The target was a DUF4325 domain-containing protein.

Target sequence: MKSLSLQPYSPIISDKTIGERIYNEILGLDPKENMVEIDMAGIISMTTYCAKQIFGKLYKELGPNLFEKNIIFKKVSTDVLLIIKMGIKNAVLQQV

Starting nanobody sequence, numbered sequentially along the chain: QGQLVESGGGLVQPGGSLRLSCADAGSSIGVIFMGWYRQAPGKERELVARITSGGSIDYADFVKGRFTISRDNAKSTLYLQMNSLKPEDTAMYYCAKLVPGLGIFNVIYWGQGTRVTVSA

Predicted structure:
């Protein structure tokens, strides 16, 4: 199992450049082949834009089955999960 | 979610046995799996064994035939019986619980770990 902490980007992930960096860091852990633990300690919120940019793009890259299997959250609030869900929905709906 | 508390670690000689316990104060409803992971100094945390809510068991290749995972649902306790211990089994042993989060997300919870030392 690979692990990435988002604590360095606490408390709110809202910067487009940081969002892109986080996405690339997760991809660098090869989530198609590895379970990747995302440590959300200290993250109290994020923009829907960043959630789409990171997790929406990951969801489209991996597909539903690999995302659910290999992207594992740790120390995450329900509020942040809701924002991530909205980011994924937006990424999926706007693909047209 | 409840805290996972490991116990049963210690110092043993090569060829010895230990039984690890993990008490789970949280709900067992909806749990995807519980398992044991270990981490030696300077190494990545690695799967030792896991058991799903349906009873399917998965062991890491290095464990084959030496360790046995089991769960007592009435006591909300996960066990790892470790036999024929080797010096390379020396590590911090962690209990893990994977549960569904919101929607499609899965969330992992860790215990604080119990130390196992196997030395001559």
């Amino acid at each position: 199992m690979k692990s990435l902490s988002l604590q360095p980007y606490s408390p709110i992930i809202s910067d487009k450049t940081i969002g892109e960096r986080i996405y690339n860091e997760i991809l660098g852990l090869d989530p198609k082949e590895n379970m990747v633990e995302i440590d959300m300690a200290g993250i109290i919120s994020m923009t829907t834009y960043c959630a789409k940019q990171i997790f929406g793009k990951l969801y489209k890259e991996l597909g539903p089955n690999l995302f659910e299997k290999n992207i594992i959250f740790k120390k995450v609030s329900t509020d942040v999960l809701l924002i991530i869900k909205m980011g994924i929905k937006n990424a999926v709906l706007q693909q047209v | 979610q409840g805290q996972l508390v490991e116990s049963g670690g210690g110092l043993v000689q090569p060829g010895g046995s230990l039984r690890l316990s993990c008490a789970d104060a949280g709900s067992s409803i909806g749990v995807i799996f519980m398992g044991w992971y270990r981490q030696a100094p300077g190494k990545e945390r690695e799967l030792v064994a896991r058991i799903t809510s349906g009873g399917s068991i998965d062991y890491a290749d290095f464990v084959k035939g030496r360790f046995t995972i089991s769960r007592d649902n009435a006591k909300s306790t996960l066990y790892l019986q470790m036999n024929s211990l080797k010096p390379e089994d020396t590590a911090m042993y962690y209990c893990a619980k994977l549960v569904p989060g919101l929607g499609i997300f899965n969330v992992i919870y860790w215990g604080q770990g119990t130390r196992v030392t196997v030395s001559a």

All structures and changes in binding described here were predicted by computation, and none was measured.

The first variant changed S to I at position 56, in the binder's CDR2, where the serine had no stable contact with the target. Predicted affinity rose over that of the starting design, and this variant became the reference. The isoleucine made no stable contact either, so the contacts did not explain the gain.

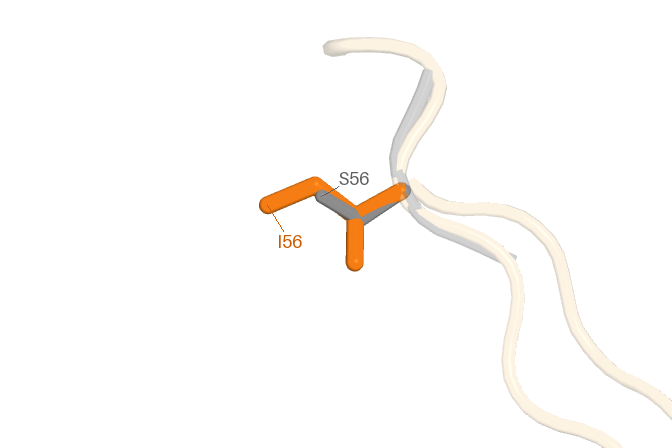
S to I at position 56, with the old side chain gray and the new one orange; target residues, blue in these close-ups, are too distant to appear. Only one of the repeated predictions is pictured each time, with dashes for its possible hydrogen bonds; some don't hold up in repeat predictions, and the text doesn't count them.

The next mutation was F to L at position 105, in CDR3, where the phenylalanine lay against target F67, F73, L81, I84, K85 and I88. The variant ranked higher and became the reference, carrying both mutations. Leucine kept all of these contacts except I88, while binder L102 gained target K85 and binder I104 gained target E68. The smaller side chain may have let the surrounding loop settle closer to this largely hydrophobic patch.

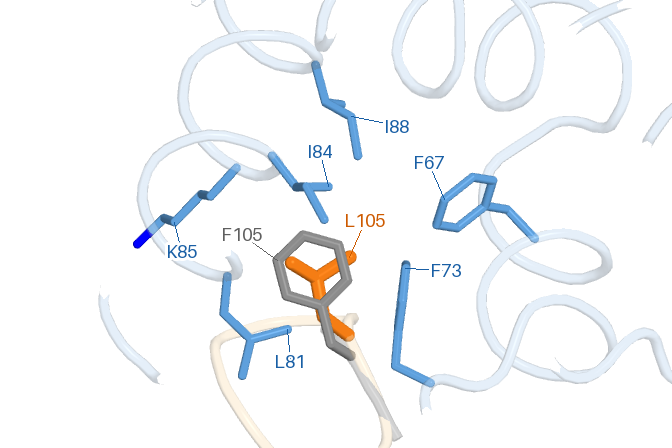
F to L at position 105, among target F67, F73, L81, I84, K85 and I88.

L to D at position 105 then replaced the leucine that touched target F67, F73, L81, I84 and K85. Computed binding went down sharply, and leucine was retained. No reliable binding geometry emerged, plausibly because burying a carboxylate among nonpolar side chains is costly.

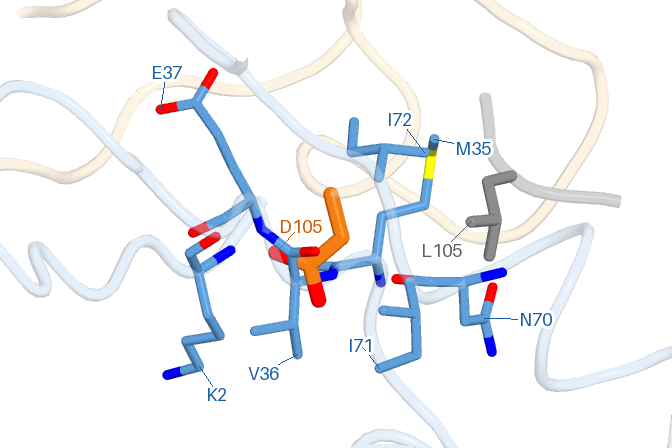
L to D at position 105, overlaid on the reference pose, with target residues including M35, E37 and I72.

The adjacent CDR3 residue was changed from N to R at position 106. The asparagine had hydrogen-bonded through its side chain to the backbone of target E68, and through its own backbone to that of target F73. The variant ranked far lower than the reference. It could not be placed on the target with confidence; arginine was probably unable to reproduce the short-range bond to E68.

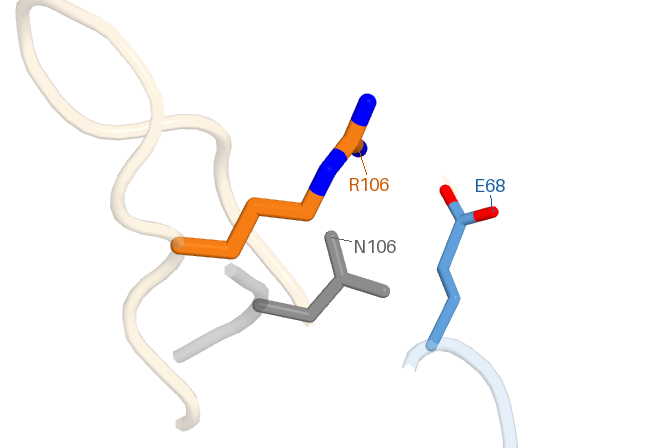
N to R at position 106, overlaid on the reference pose, with target E68.

G to K at position 101 altered a CDR3 glycine that only grazed target L81. The modelled interaction became much weaker, and glycine stayed. The bound arrangement was uncertain, but the loop may have needed the small size of glycine or the backbone angles it allows.

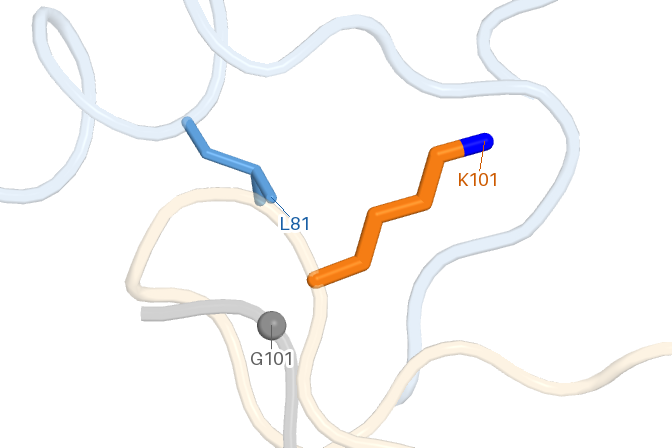
G to K at position 101, superimposed on the reference pose, near target L81.

Another variant carried N to Y at position 106, removing the amide that bonded to the backbone of target E68. Predicted affinity fell steeply. There was no dependable pose to inspect, though a rigid aromatic ring seemed unlikely to present a hydrogen-bond donor where the amide had.

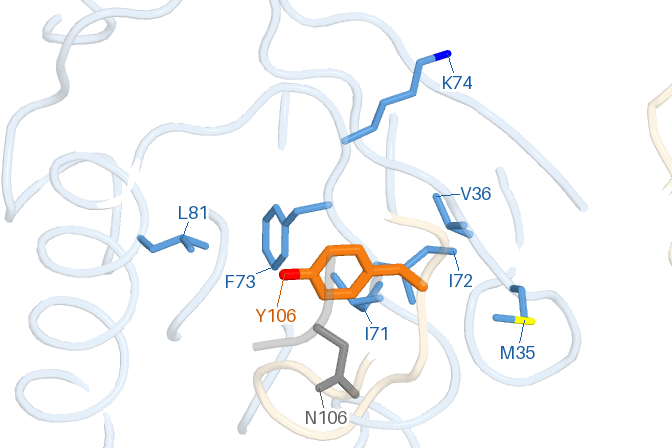
N to Y at position 106, overlaid on the reference pose, with target residues including I71, I72, F73 and K74.

N to A at position 106 reduced the same residue, the partner of target E68 and F73, to a methyl side chain. This variant was predicted to bind far more weakly. Alanine held no lasting contact, and binder Y37, L102 and V107 lost their contacts with target M1, K85 and V76, respectively. Excess bulk could not account for this result. Since even the backbone bond to F73 disappeared, the asparagine side chain probably helped hold the loop in register.

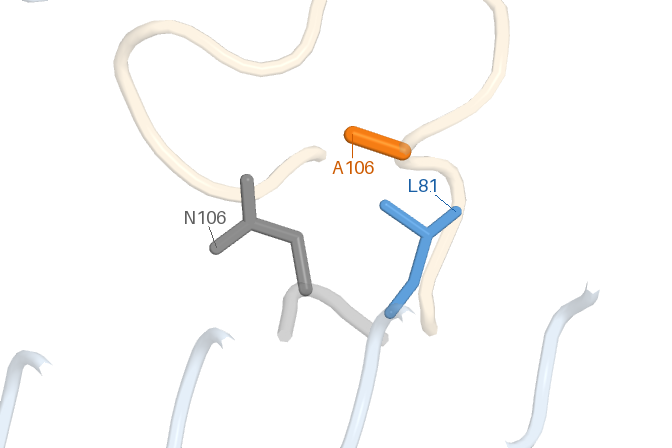
N to A at position 106, with the reference binder overlaid on the variant's pose and target L81 shown.

Further along CDR3, I to Y at position 108 replaced a residue that rested against target E37 and I72 and shared a backbone hydrogen bond with target F73. Computed binding dropped a long way, leaving the reference unchanged. The complex was not confidently modelled. The ring may have fitted poorly beside the paired backbones.

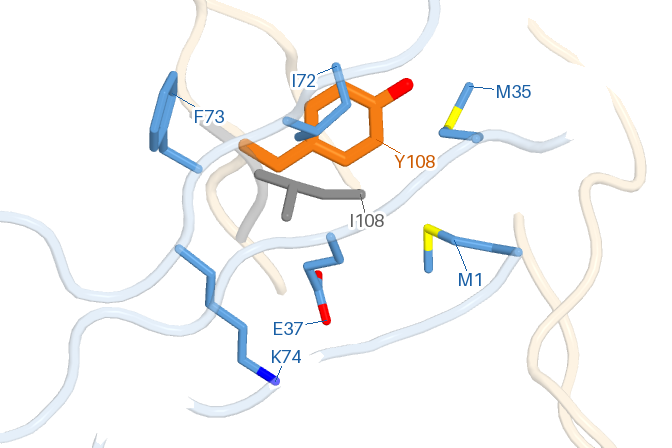
I to Y at position 108, with target M1, M35, E37, I72, F73 and K74.

With N to H at position 106, an imidazole took the place of the amide bonded to the backbone of target E68. The variant ranked much lower, and its placement on the target was unresolved. Histidine can donate a hydrogen bond, so the result suggested that the shape and position of the donor also mattered.

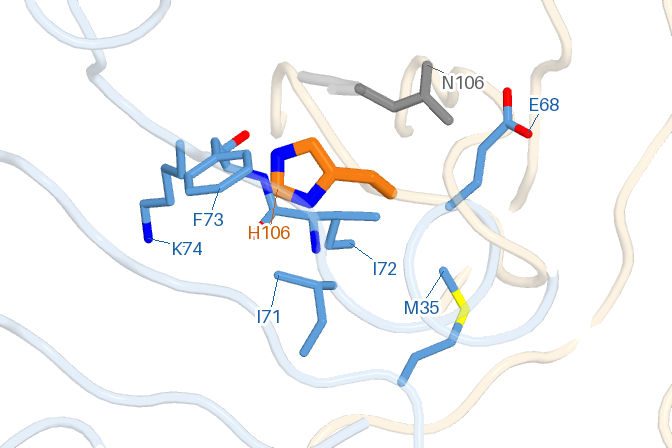
N to H at position 106, superimposed on the reference pose, with target residues including E68, I72 and F73.

Near the start of CDR3, L to Y at position 98 changed a leucine that leaned on target I72. Predicted affinity fell markedly, and the mutation was not kept. Tyrosine still touched I72 and added a hydrogen bond to the backbone of target E68, so the contacts did not account for the loss. An extra hydrogen bond was no guarantee of a better prediction.

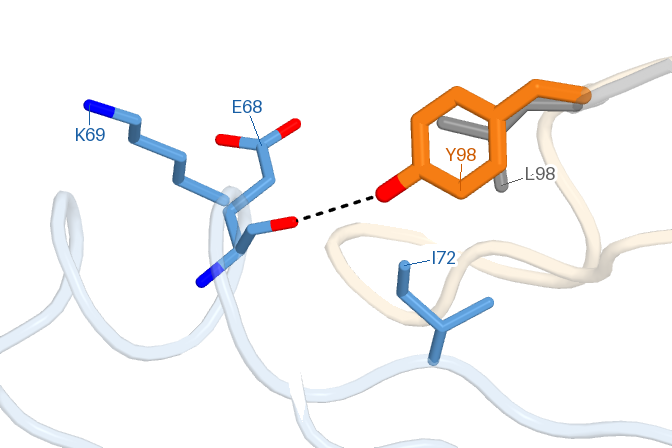
L to Y at position 98, beside target E68, K69 and I72.

N to K at position 106 put a long, flexible amine at the site that bonded to the backbones of target E68 and F73. The modelled interaction got far weaker and yielded no trustworthy pose. Although E68 is acidic, the asparagine had engaged its backbone, and a positive charge was apparently no substitute for that bond.

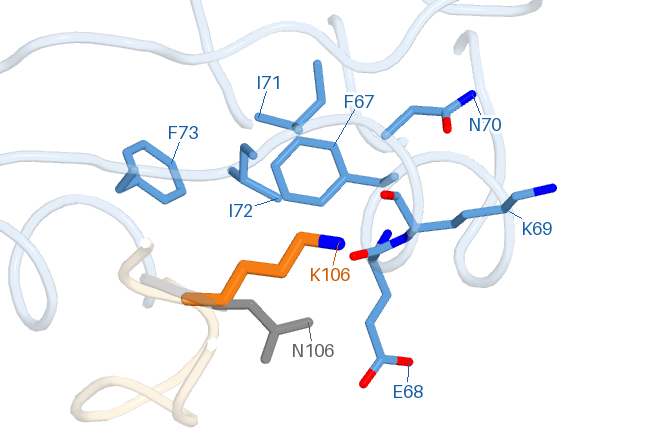
N to K at position 106, overlaid on the reference pose, with target residues F67 through F73.

The CDR3 mutation L to M at position 102 involved a leucine in contact with target L81, L82 and K85. Computed binding was essentially unchanged, and the reference kept its leucine. Methionine touched the same residues, which suggested that this helical surface accepted either of these similarly sized nonpolar side chains.

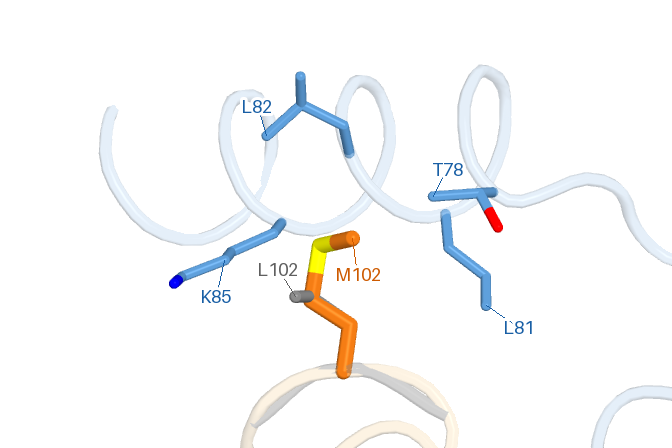
L to M at position 102, against target T78, L81, L82 and K85.

N to I at position 106 exchanged the amide that reached the backbone of target E68 for a branched hydrocarbon. The variant was predicted to bind much more weakly, with no well-defined position on the target. Isoleucine is close to asparagine in size but its side chain cannot hydrogen-bond, which again pointed to a role for the amide.

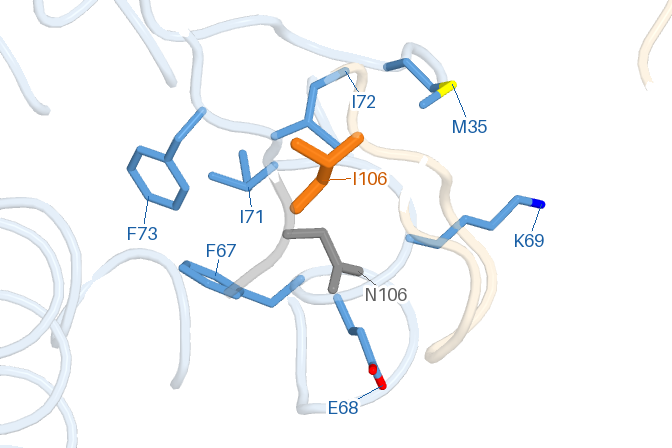
N to I at position 106, superimposed on the reference pose, with target residues including F67, E68 and F73.

I to L at position 108 moved the branch point of the side chain that lay against target E37 and I72. Predicted affinity fell sharply, so isoleucine remained. No reliable complex was obtained. Because the two residues are isomers, the site appeared sensitive to shape, or perhaps to isoleucine's preference for the extended backbone that suits pairing with a strand.

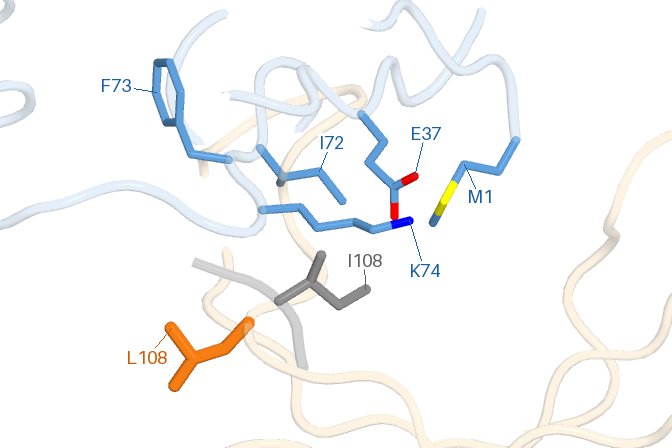
I to L at position 108, overlaid on the reference pose, with target M1, E37, I72, F73 and K74.

N to F at position 106 placed a nonpolar ring on the residue that bonded to target E68 and F73. This variant ranked far below the reference, and its binding mode was uncertain. As with the other replacements here, loss of the asparagine's side-chain hydrogen bond was the likeliest cause, and N106 was retained.

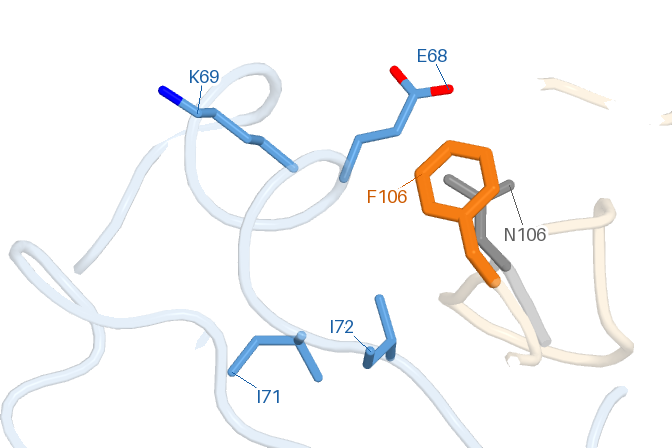
N to F at position 106, superimposed on the reference pose, with target E68, K69, I71 and I72.

L to T at position 98 substituted a shorter, more polar residue for the leucine touching target I72. Computed binding went down, though less than with tyrosine, and the reference stood. Threonine made no persistent contact and was probably too short to reach I72. Together, the two variants suggested a preference for a medium-sized aliphatic side chain.

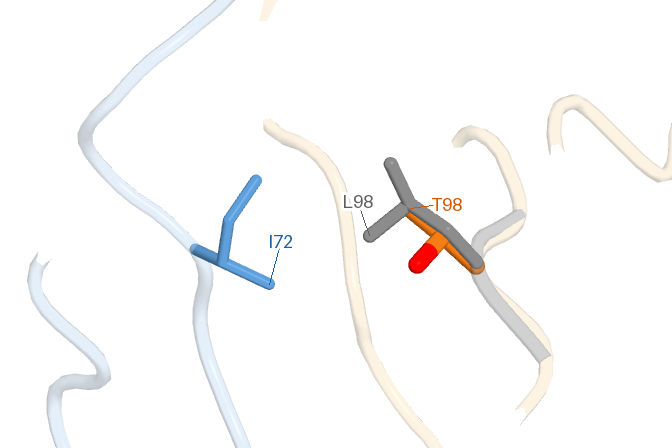
L to T at position 98, with target I72.

P to R at position 100 replaced a CDR3 proline that had no consistent contact with the target. The modelled interaction got stronger, and the variant became the reference, with R100 joining I56 and L105 in the binder. Arginine formed a salt bridge with target E68. The gain plausibly came from engaging this acidic side chain while binder N106 continued to hold the backbone of the same residue.

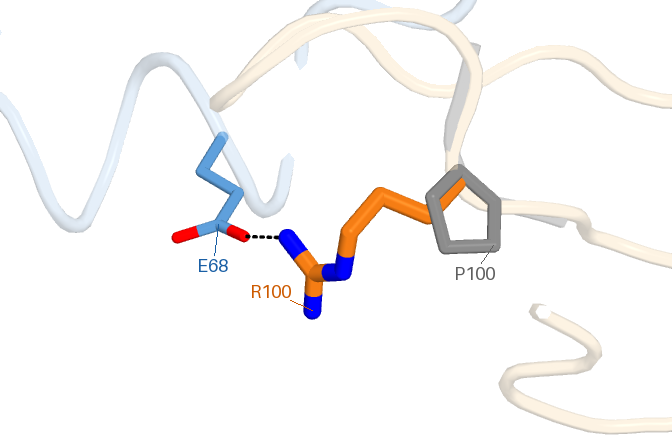
P to R at position 100, with target E68.

On this new reference, I to Y at position 108 was tested again, replacing the isoleucine that contacted target E37, I72 and the backbone of F73. The variant ranked far lower and was set aside. Tyrosine kept I72 and the backbone bond but touched target M35 instead of E37. Binder Y37 also lost target M1, and binder N106 lost its bond to target E68, suggesting that the ring was accommodated by shifting other parts of the interface.

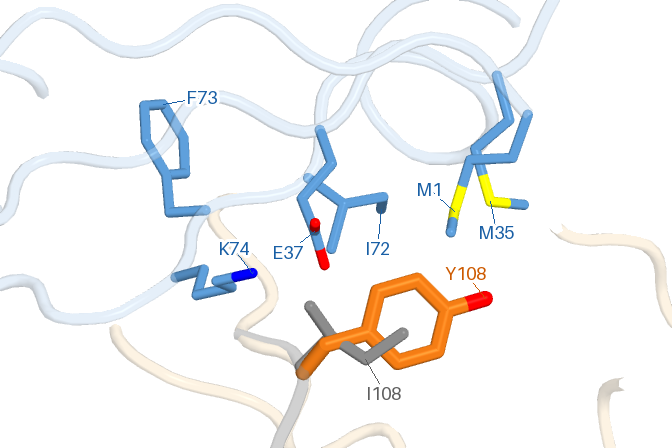
I to Y at position 108, shown with target M1, M35, E37, I72, F73 and K74.

V to Y at position 107 enlarged a CDR3 residue that sat against target F73 and V76. Predicted affinity fell steeply, and valine was kept. Tyrosine still touched F73 but no longer V76, probably because the ring was too large to sit where valine had.

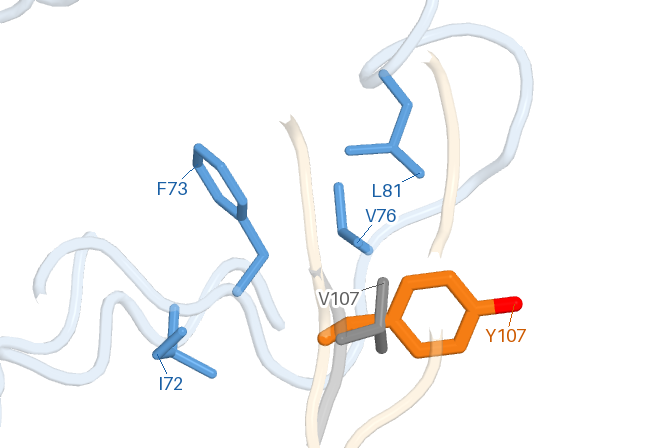
V to Y at position 107, with target I72, F73, V76 and L81.

The best design overall combined S to I at position 56, F to L at position 105 and P to R at position 100. It ranked far higher than the starting design, and its interface was predicted with confidence.

Final nanobody sequence: QGQLVESGGGLVQPGGSLRLSCADAGSSIGVIFMGWYRQAPGKERELVARITSGGIIDYADFVKGRFTISRDNAKSTLYLQMNSLKPEDTAMYYCAKLVRGLGILNVIYWGQGTRVTVSA

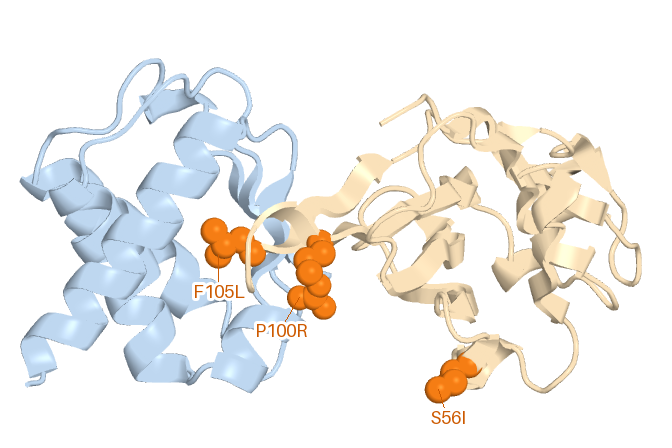
The whole final complex, with the target pale blue, the binder pale orange and the side chains that differ from the start as orange spheres.

Overall, the predictions favored a binder whose CDR3 paired with the target strand at F73 and covered the neighboring helices with nonpolar side chains. Binder N106 and I108 supplied the backbone pairing, and neither tolerated any replacement tried. Leucine was preferred to phenylalanine at binder position 105, leucine or methionine served at 102, and leucine at 98, glycine at 101 and valine at 107 outranked their alternatives. Arginine at 100 complemented target E68, while isoleucine at 56 helped for no evident structural reason.

Other contacts in the final model went untested. Binder I104 lay against target Y59, F67 and E68. In the framework, binder Y37, R45 and W110 met target M1, W110 also engaged target E37 and K74, and binder E44 formed a salt bridge with target K2. The predictions argued against aspartate at binder position 105, lysine at 101, threonine at 98, tyrosine at 98, 107 or 108, even leucine at 108, and giving up the asparagine at 106.